Biochemist: The target is Barstar (barnase inhibitor) domain-containing protein from Carnobacteriaceae, and the binder is a 66-residue minibinder.
Target sequence: MKNKIYYVTSKQWEFVYNNMNKDNLMYFEIDGKEIQTVHAFIDAMIETFRLPDEHRYRFTEPERINGTNWPAFRDRMTDLLWFDDWTAPICFVIKNFSQFIVETKSDREHANDSEYIRDKEYIMWNFEEVILPFWEEEIEQIVVGGEKRVFNVYCVD
Starting binder sequence: MRDRRRSAASLESIIRFLAAFFRENGDADDDEFLEFLAIFLSAQQYDFTEEDAEEILEEFREEFRQ

Computed backbone of the complex, before any changes:
Amino acid sequence: MKNKIYYVTSKQWEFVYNNMNKDNLMYFEIDGKEIQTVHAFIDAMIETFRLPDEHRYRFTEPERINGTNWPAFRDRMTDLLWFDDWTAPICFVIKNFSQFIVETKSDREHANDSEYIRDKEYIMWNFEEVILPFWEEEIEQIVVGGEKRVFNVYCVD
Amino acid sequence: MRDRRRSAASLESIIRFLAAFFRENGDADDDEFLEFLAIFLSAQQYDFTEEDAEEILEEFREEFRQ
Repeated sequence: MKNKIYYVTSKQWEFVYNNMNKDNLMYFEIDGKEIQTVHAFIDAMIETFRLPDEHRYRFTEPERINGTNWPAFRDRMTDLLWFDDWTAPICFVIKNFSQFIVETKSDREHANDSEYIRDKEYIMWNFEEVILPFWEEEIEQIVVGGEKRVFNVYCVD
Repeated sequence: MRDRRRSAASLESIIRFLAAFFRENGDADDDEFLEFLAIFLSAQQYDFTEEDAEEILEEFREEFRQ
């Protein structure tokens, strides 16, 4: 089983959601309409995933122009031990994905920098290249007694 | 093992729901079908291969080709 980010229409997702087995599933959802900055995204993730040590994610100097401590965020998203069920599949949904972080101040300030990664794309990079692969395969190699975990992301439009 | 029994019931259910979805939303080419099927199977938490999905597509086309 390979953990993936899926891009789906609202029609497809409604059908899938209404017909999926929700028993033993950990379901997490954010609404892209309400999230227009990286800080708003981090706040939504803190609330939804119950991330501990809320103040830990707001560092400006060592990490990023937008003031987010991305290593701390990734560390928590590859932990999740504060939940009682450590094996349940994770279903993370971003509703209204086309309206999710359309353009941040950082995006505008770096419009002429060909090496800049837009904030929305960097958020998704964290899932695709770090969080999802950790749960899919790296956990068994890095964490003593670690077990693979299904973690899928559904970007709904 | 529960997986085999659950998988068999779920397969019939999968094909039926796919037929209902595509009847309402218009038929799809094979690539669109396989893409939607992968989404559906992942949400049901089935461990499936690309070959499993193609086999389901073949069964669906045989049963519901109109």

Structural biologist: Everything we say about structure or binding comes from computed models, not from measurements, so each effect is a prediction.

Biochemist: The first candidate changes N to Y at position 25, in the binder's loop after helix 1. What happens?

Structural biologist: Predicted affinity rises, and Y25 joins the template. N25 has only marginal contact with the target's K11, whereas Y25 packs against target K11 and F15. Nearby, binder E32 gains a salt bridge with K11. A likely reason is that an aromatic ring covers F15 and the length of K11 better than a small polar amide does.

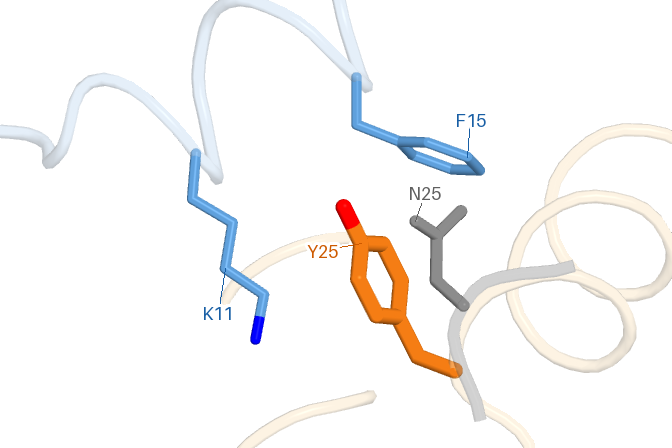
N to Y at position 25, with the old side chain in gray, the new one in orange and target residues K11 and F15 in blue; the old binder is laid onto the new pose. Throughout, dashed lines are the polar contacts of just the one model drawn; a bond that most other predictions lack is treated as absent in the text.

Biochemist: Next, two mutations together: A to V at position 20, in helix 1, and Y to K at position 25. Does a positive charge work in that loop?

Structural biologist: This candidate is far less likely to bind, by the model, so the template keeps A20 and Y25. The binder shifts on the target, K25 loses both K11 and F15, and V20 makes no lasting contact. Putting a lysine near the target's own lysine probably adds repulsion where there was packing. Still, the two mutations came together, so the blame can't be divided.

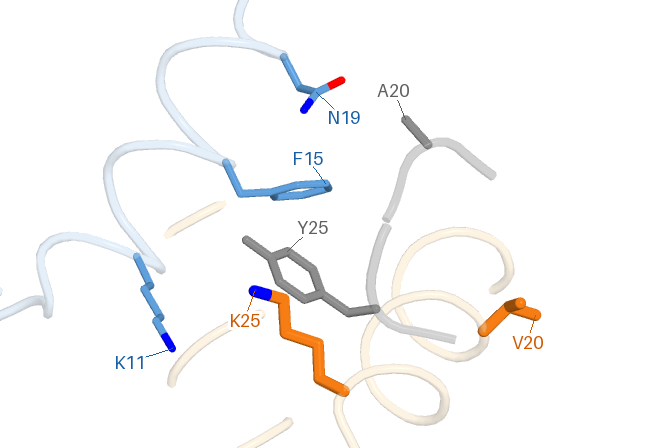
Y to K at position 25 and A to V at position 20, near target residues K11, F15 and N19.

Biochemist: Now F to V at position 21, in helix 1, with A to D at position 43, in helix 2. What do those residues do in the template?

Structural biologist: The pair costs a great deal of predicted affinity, and the template stands. F21 packs on target F15. A43 sits against W13 and M20, and its backbone hydrogen-bonds to Y154. With both changed, the model no longer places the binder reliably, so there are no new contacts to read. A charged aspartate facing W13 and M20 is a plausible problem, but the smaller V21 may contribute too.

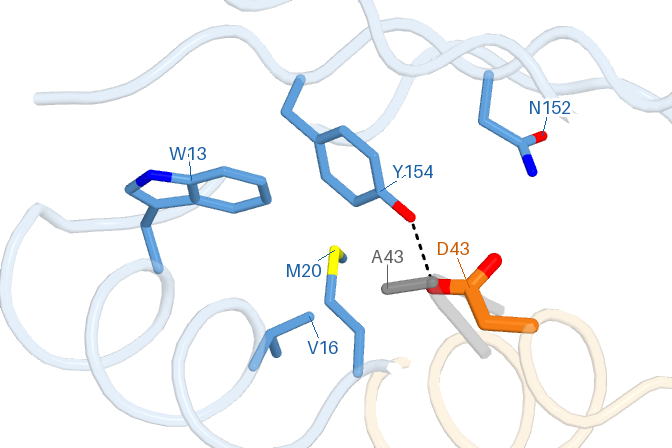
A to D at position 43, near target residues W13, V16, M20, N152 and Y154.

Biochemist: A single mutation, then: I to T at position 39, in the middle of helix 2.

Structural biologist: Predicted affinity falls sharply, so I39 stays. In the template it packs against target V8, Q12, W13 and V16, a largely greasy patch. Threonine is smaller and carries a hydroxyl, which probably suits that patch poorly. The model finds no dependable arrangement for the variant.

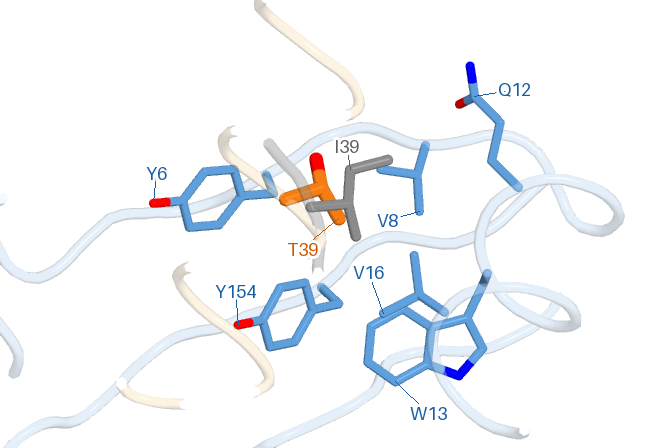
I to T at position 39, near target residues Y6, V8, Q12, W13, V16 and Y154.

Biochemist: Back to the loop, with Y to R at position 25 and nothing else altered. Could arginine's length make up for losing the ring?

Structural biologist: Not according to the model, which makes this candidate much less likely to bind; Y25 remains. The tyrosine's packing on K11 and F15 has no reliable replacement, as the modelled complex is uncertain. Arginine, like lysine, brings a positive charge close to target K11, so repulsion is again a reasonable inference.

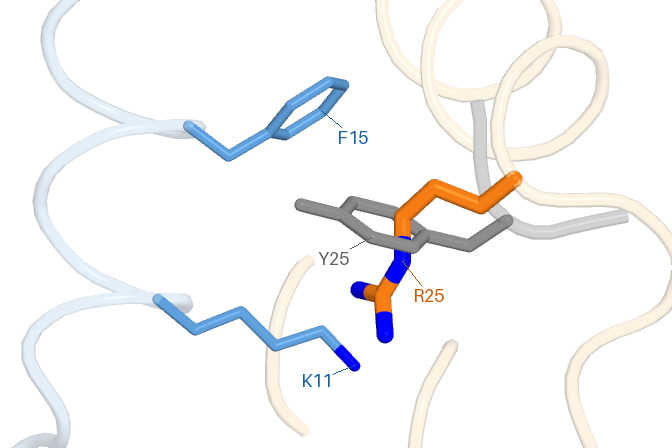
Y to R at position 25, laid onto the earlier design's pose, near target residues K11 and F15.

Biochemist: Two helix 2 positions change next: F to N at 36 and S to H at 42.

Structural biologist: The predicted loss is large, and neither mutation is kept. F36 covers target K11, Q12 and F15; S42 packs on Y6 and hydrogen-bonds to Y154. The changed binder has no well-defined predicted position. Swapping a large aromatic for a polar amide probably removes useful packing at 36, but the bulkier histidine at 42 could also do harm.

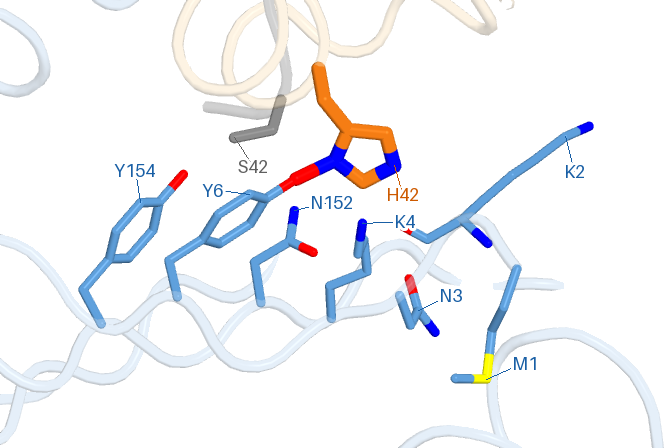
S to H at position 42, near target residues M1, K2, N3, K4, Y6, N152 and Y154.

Biochemist: What if the rings get bigger? This candidate has F to W at position 21 and Y to W at position 25.

Structural biologist: By the model it is far less likely to bind, so F21 and Y25 stay. W21 still packs on target F15, but W25 keeps only K11 and loses F15. The salt bridge between binder E32 and target K11 also disappears, while binder L18 and F40 pick up contact with F15. Tryptophan's extra bulk may be hard to fit here, though the pair doesn't show at which position.

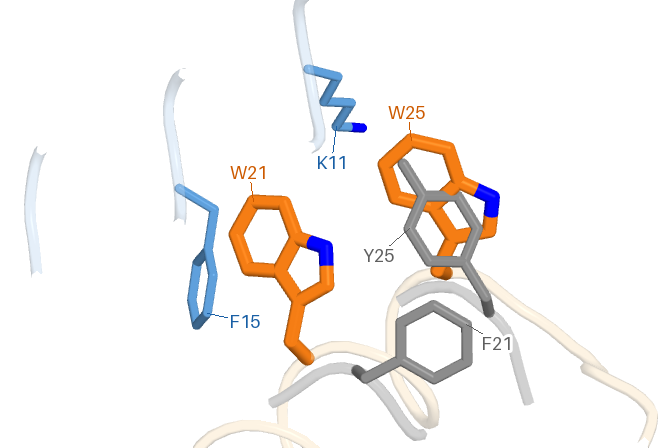
Y to W at position 25 and F to W at position 21, near target residues K11 and F15, with the old binder laid onto the new pose.

Biochemist: Helix 2 again: E to Y at position 35 and S to P at position 42.

Structural biologist: Predicted affinity drops steeply, and the template is unchanged. E35 hydrogen-bonds to target Q12, and S42 to Y154. No convincing complex is predicted with both replaced. Proline tends to disrupt a helix and has no side-chain hydroxyl, so it is a natural suspect, but this pair can't clear Y35.

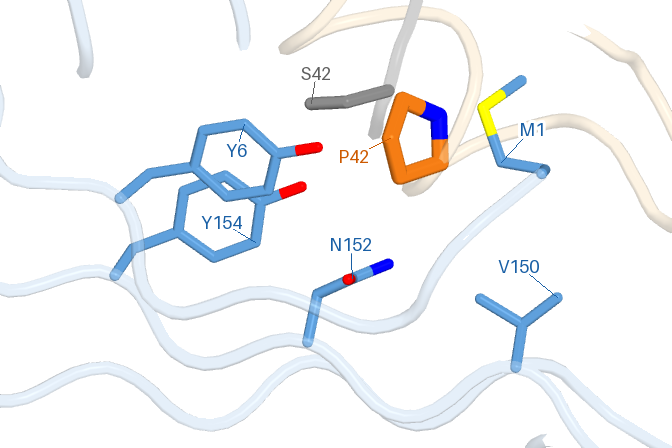
S to P at position 42, near target residues M1, Y6, V150, N152 and Y154.

Biochemist: Here is a lone change in helix 1, F to K at position 17.

Structural biologist: This one is less likely to bind, by the model, a plain loss but not a collapse. F17 packs on target F15, V16 and N19. K17 keeps N19, adding a hydrogen bond to it, but gives up F15 and V16. Y25 also loses F15, and the E32 salt bridge goes. One polar contact probably doesn't repay the lost greasy packing, so F17 is retained.

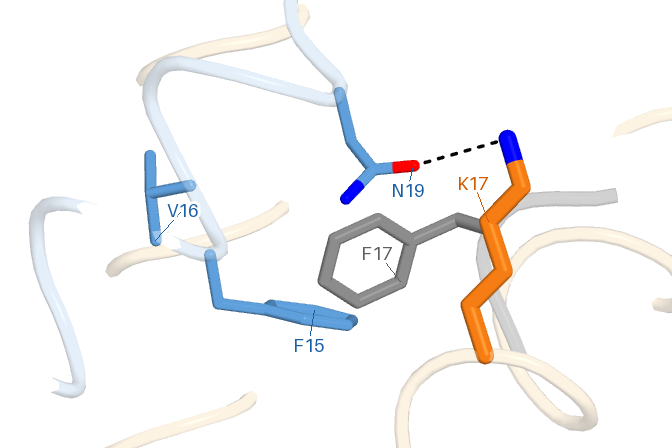
F to K at position 17, near target residues F15, V16 and N19.

Biochemist: Two more in helix 1: A to F at position 20 and E to P at position 24.

Structural biologist: The model predicts much weaker binding, and both original residues stay. A20 only grazes target F15 and N19, while E24 packs on F15. Once both change, the predicted placement can't be trusted. Proline near the helix's end and a bulky ring in place of alanine are both possible causes.

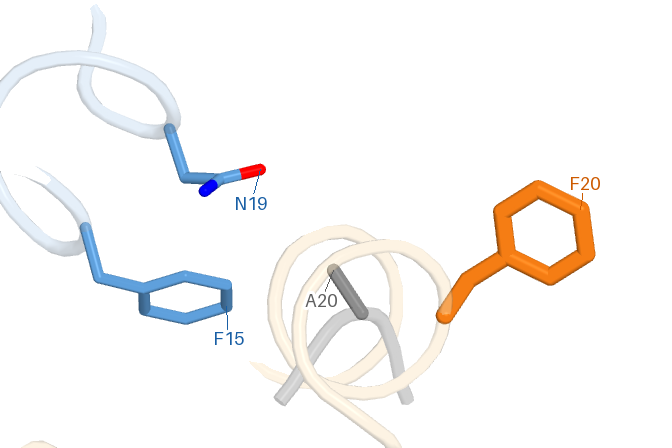
A to F at position 20, laid onto the earlier design's pose, near target residues F15 and N19.

Biochemist: How much does the ring at position 40, in helix 2, matter? The mutation is F to A.

Structural biologist: A lot, it seems: predicted affinity falls heavily. F40 packs against target V16 and M20, but A40 just brushes V16 and loses M20. F36 gains V16 and Q44 gains a hydrogen bond to the backbone of N19, yet these don't compensate. The simplest inference is that alanine is too small to fill the space, so F40 remains.

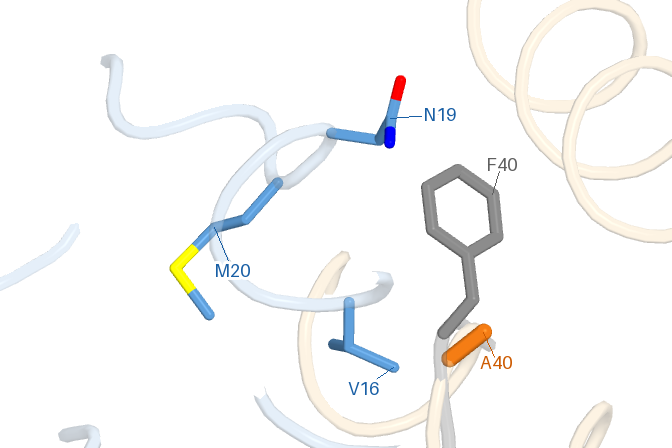
F to A at position 40, near target residues V16, N19 and M20.

Biochemist: Then L to M at position 41 together with A to V at position 43, both in helix 2.

Structural biologist: This candidate is more likely to bind, by the model, and both mutations enter the template. V43 keeps W13, M20 and the backbone hydrogen bond to Y154, and now packs on Y154 as well. M41, like L41, has only slight contact with target M1. Valine's larger greasy surface may help, but the pair was never separated.

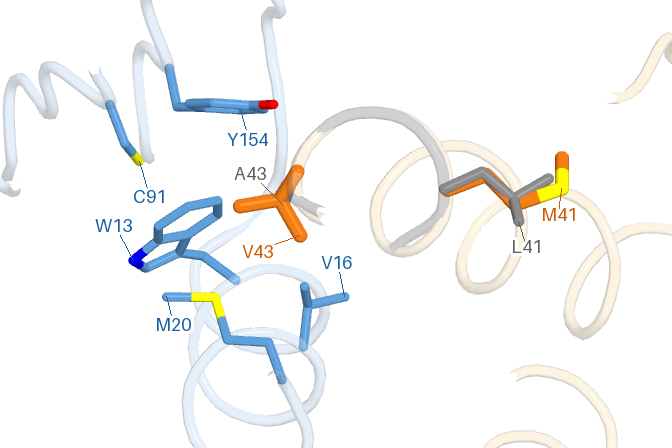
A to V at position 43 and L to M at position 41, near target residues W13, V16, M20, C91 and Y154.

Biochemist: With M41 and V43 in place, helix 1 takes F to L at position 21 and E to K at position 24.

Structural biologist: Predicted affinity rises again, and L21 and K24 are carried forward. Both positions pack on target F15 before and after, so the listed contacts don't explain the gain. They show only that leucine and lysine can each keep that contact, not which mutation helps.

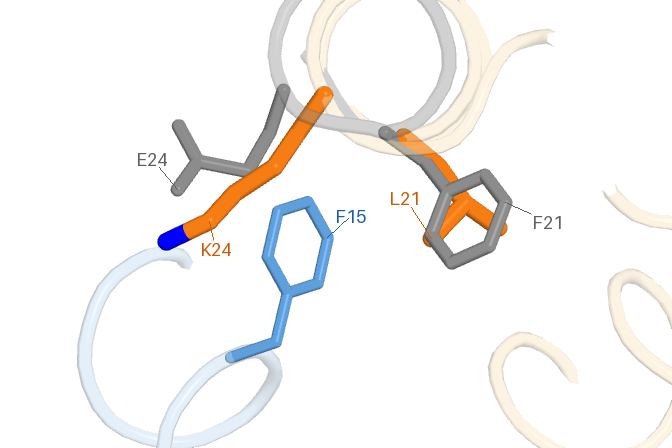
F to L at position 21 and E to K at position 24, near target residue F15.

Biochemist: Does the hydrogen bond from E35 earn its place? This candidate has E to A at position 35.

Structural biologist: Predicted affinity is essentially unchanged, so the template keeps E35. The alanine loses the hydrogen bond to target Q12 and leaves only a faint touch. That polar contact probably contributes little overall.

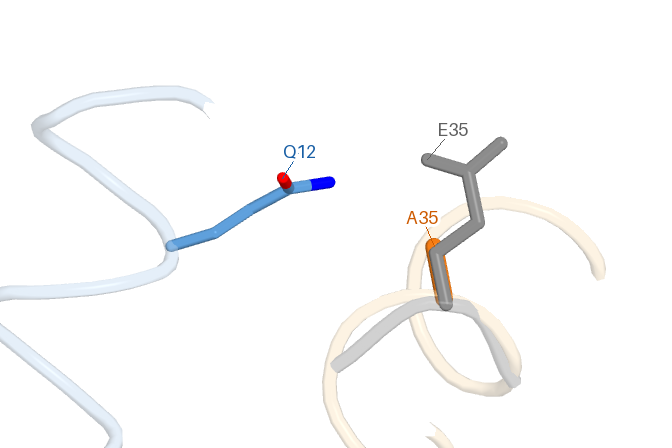
E to A at position 35, near target residue Q12.

Biochemist: At position 36, F to I keeps the side chain greasy but removes the ring.

Structural biologist: It is less likely to bind, by the model, by a clear margin. I36 holds on to target Q12 but loses K11 and F15. Being greasy is apparently not enough here; the broader aromatic side chain likely covers more of the target. F36 stays.

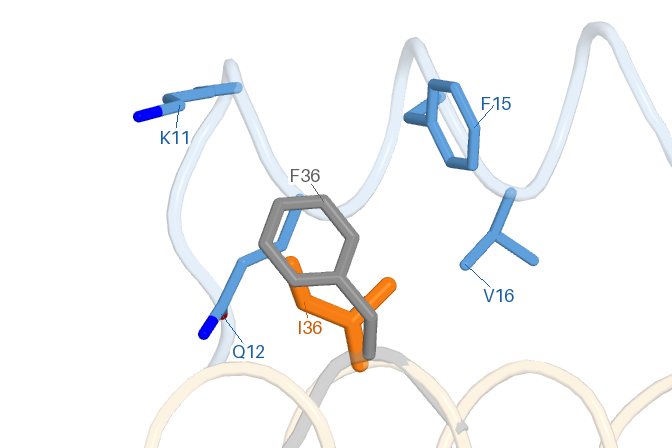
F to I at position 36, near target residues K11, Q12, F15 and V16.

Biochemist: Position 40 can be asked the same thing, with F to V.

Structural biologist: Predicted affinity falls by a large amount, and F40 is kept. The template's ring packs on V16 and M20, and the valine version has no reliable modelled pose. As with alanine, insufficient size is the likeliest explanation.

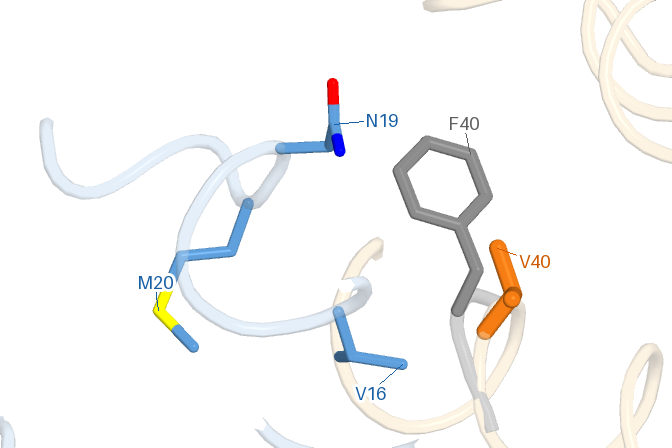
F to V at position 40, near target residues V16, N19 and M20.

Biochemist: What about putting the original residue back in the loop, Y to N at position 25?

Structural biologist: The candidate becomes far less likely to bind, by the model, so Y25 stays. Its packing on K11 and F15 has no dependable substitute in the prediction. Asparagine is small and polar, and lacks the ring that seems to matter here.

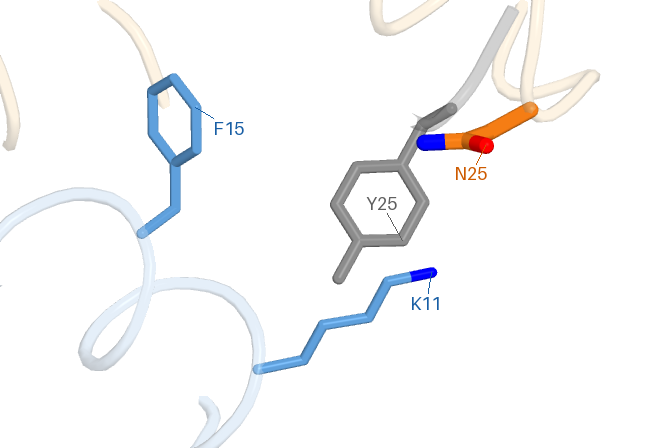
Y to N at position 25, near target residues K11 and F15.

Biochemist: Finally, Q to E at position 44, at the end of helix 2, and Q to A at position 45, in the next loop.

Structural biologist: The model sees no real difference, and the template keeps both glutamines. E44 still packs on target M20 and hydrogen-bonds to the backbone of N21, though it loses packing on N21. A45 keeps P89 and V150 but loses M1. New hydrogen bonds, from the S42 backbone to N152 and from D47 to the backbone of M1, may offset those losses.

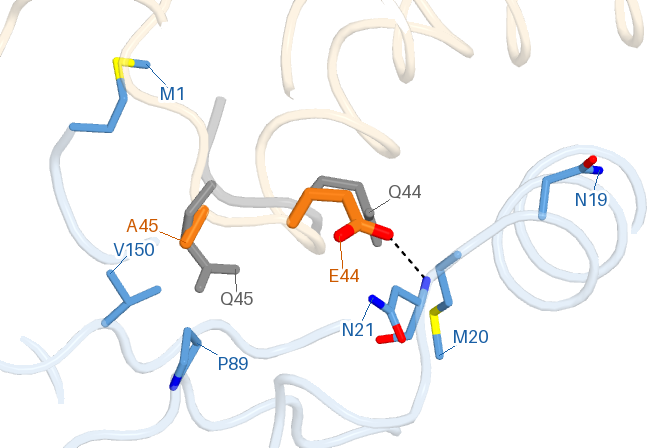
Q to A at position 45 and Q to E at position 44, near target residues M1, N19, M20, N21, P89 and V150.

Biochemist: So which design is the overall best?

Structural biologist: The template carrying Y25, M41, V43, L21 and K24, whose predicted affinity is far above that of the starting binder.
Final binder sequence: MRDRRRSAASLESIIRFLAALFRKYGDADDDEFLEFLAIFMSVQQYDFTEEDAEEILEEFREEFRQ

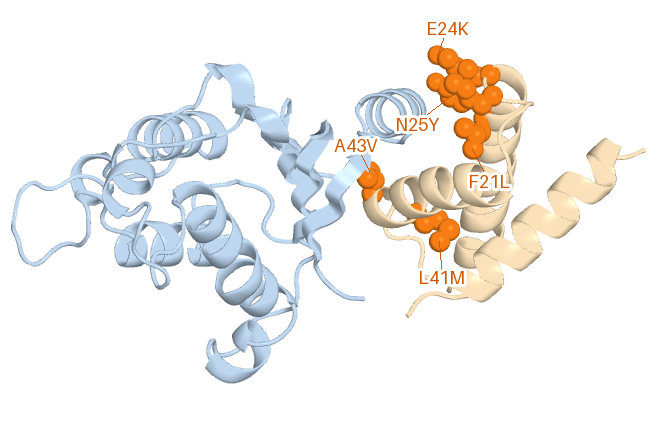
The whole final complex, with the target in pale blue, the binder in pale orange and the side chains that differ from the start as orange spheres.

Biochemist: What does this target want from a binder?

Structural biologist: The predictions favor a greasy, well-filled face against the target's helix residues W13, F15 and V16, and its neighbor M20. Keep phenylalanine at 17, 36 and 40: lysine at 17, isoleucine at 36, and alanine or valine at 40 all lower predicted affinity. Keep isoleucine at 39, where threonine does badly.

At 25, tyrosine is the best residue tried, over K11 and F15. Asparagine and arginine fail there on their own; lysine and tryptophan fail only in pairs, so their verdicts are less certain.

Valine at 43 and leucine at 21 with lysine at 24 look favorable, but each arrived in a pair. Aspartate at 43 and proline at 24 or 42 are best avoided, with the same caution. Positions 35, 44 and 45 look more tolerant: alanine at 35, or glutamate at 44 with alanine at 45, changes little in the predictions.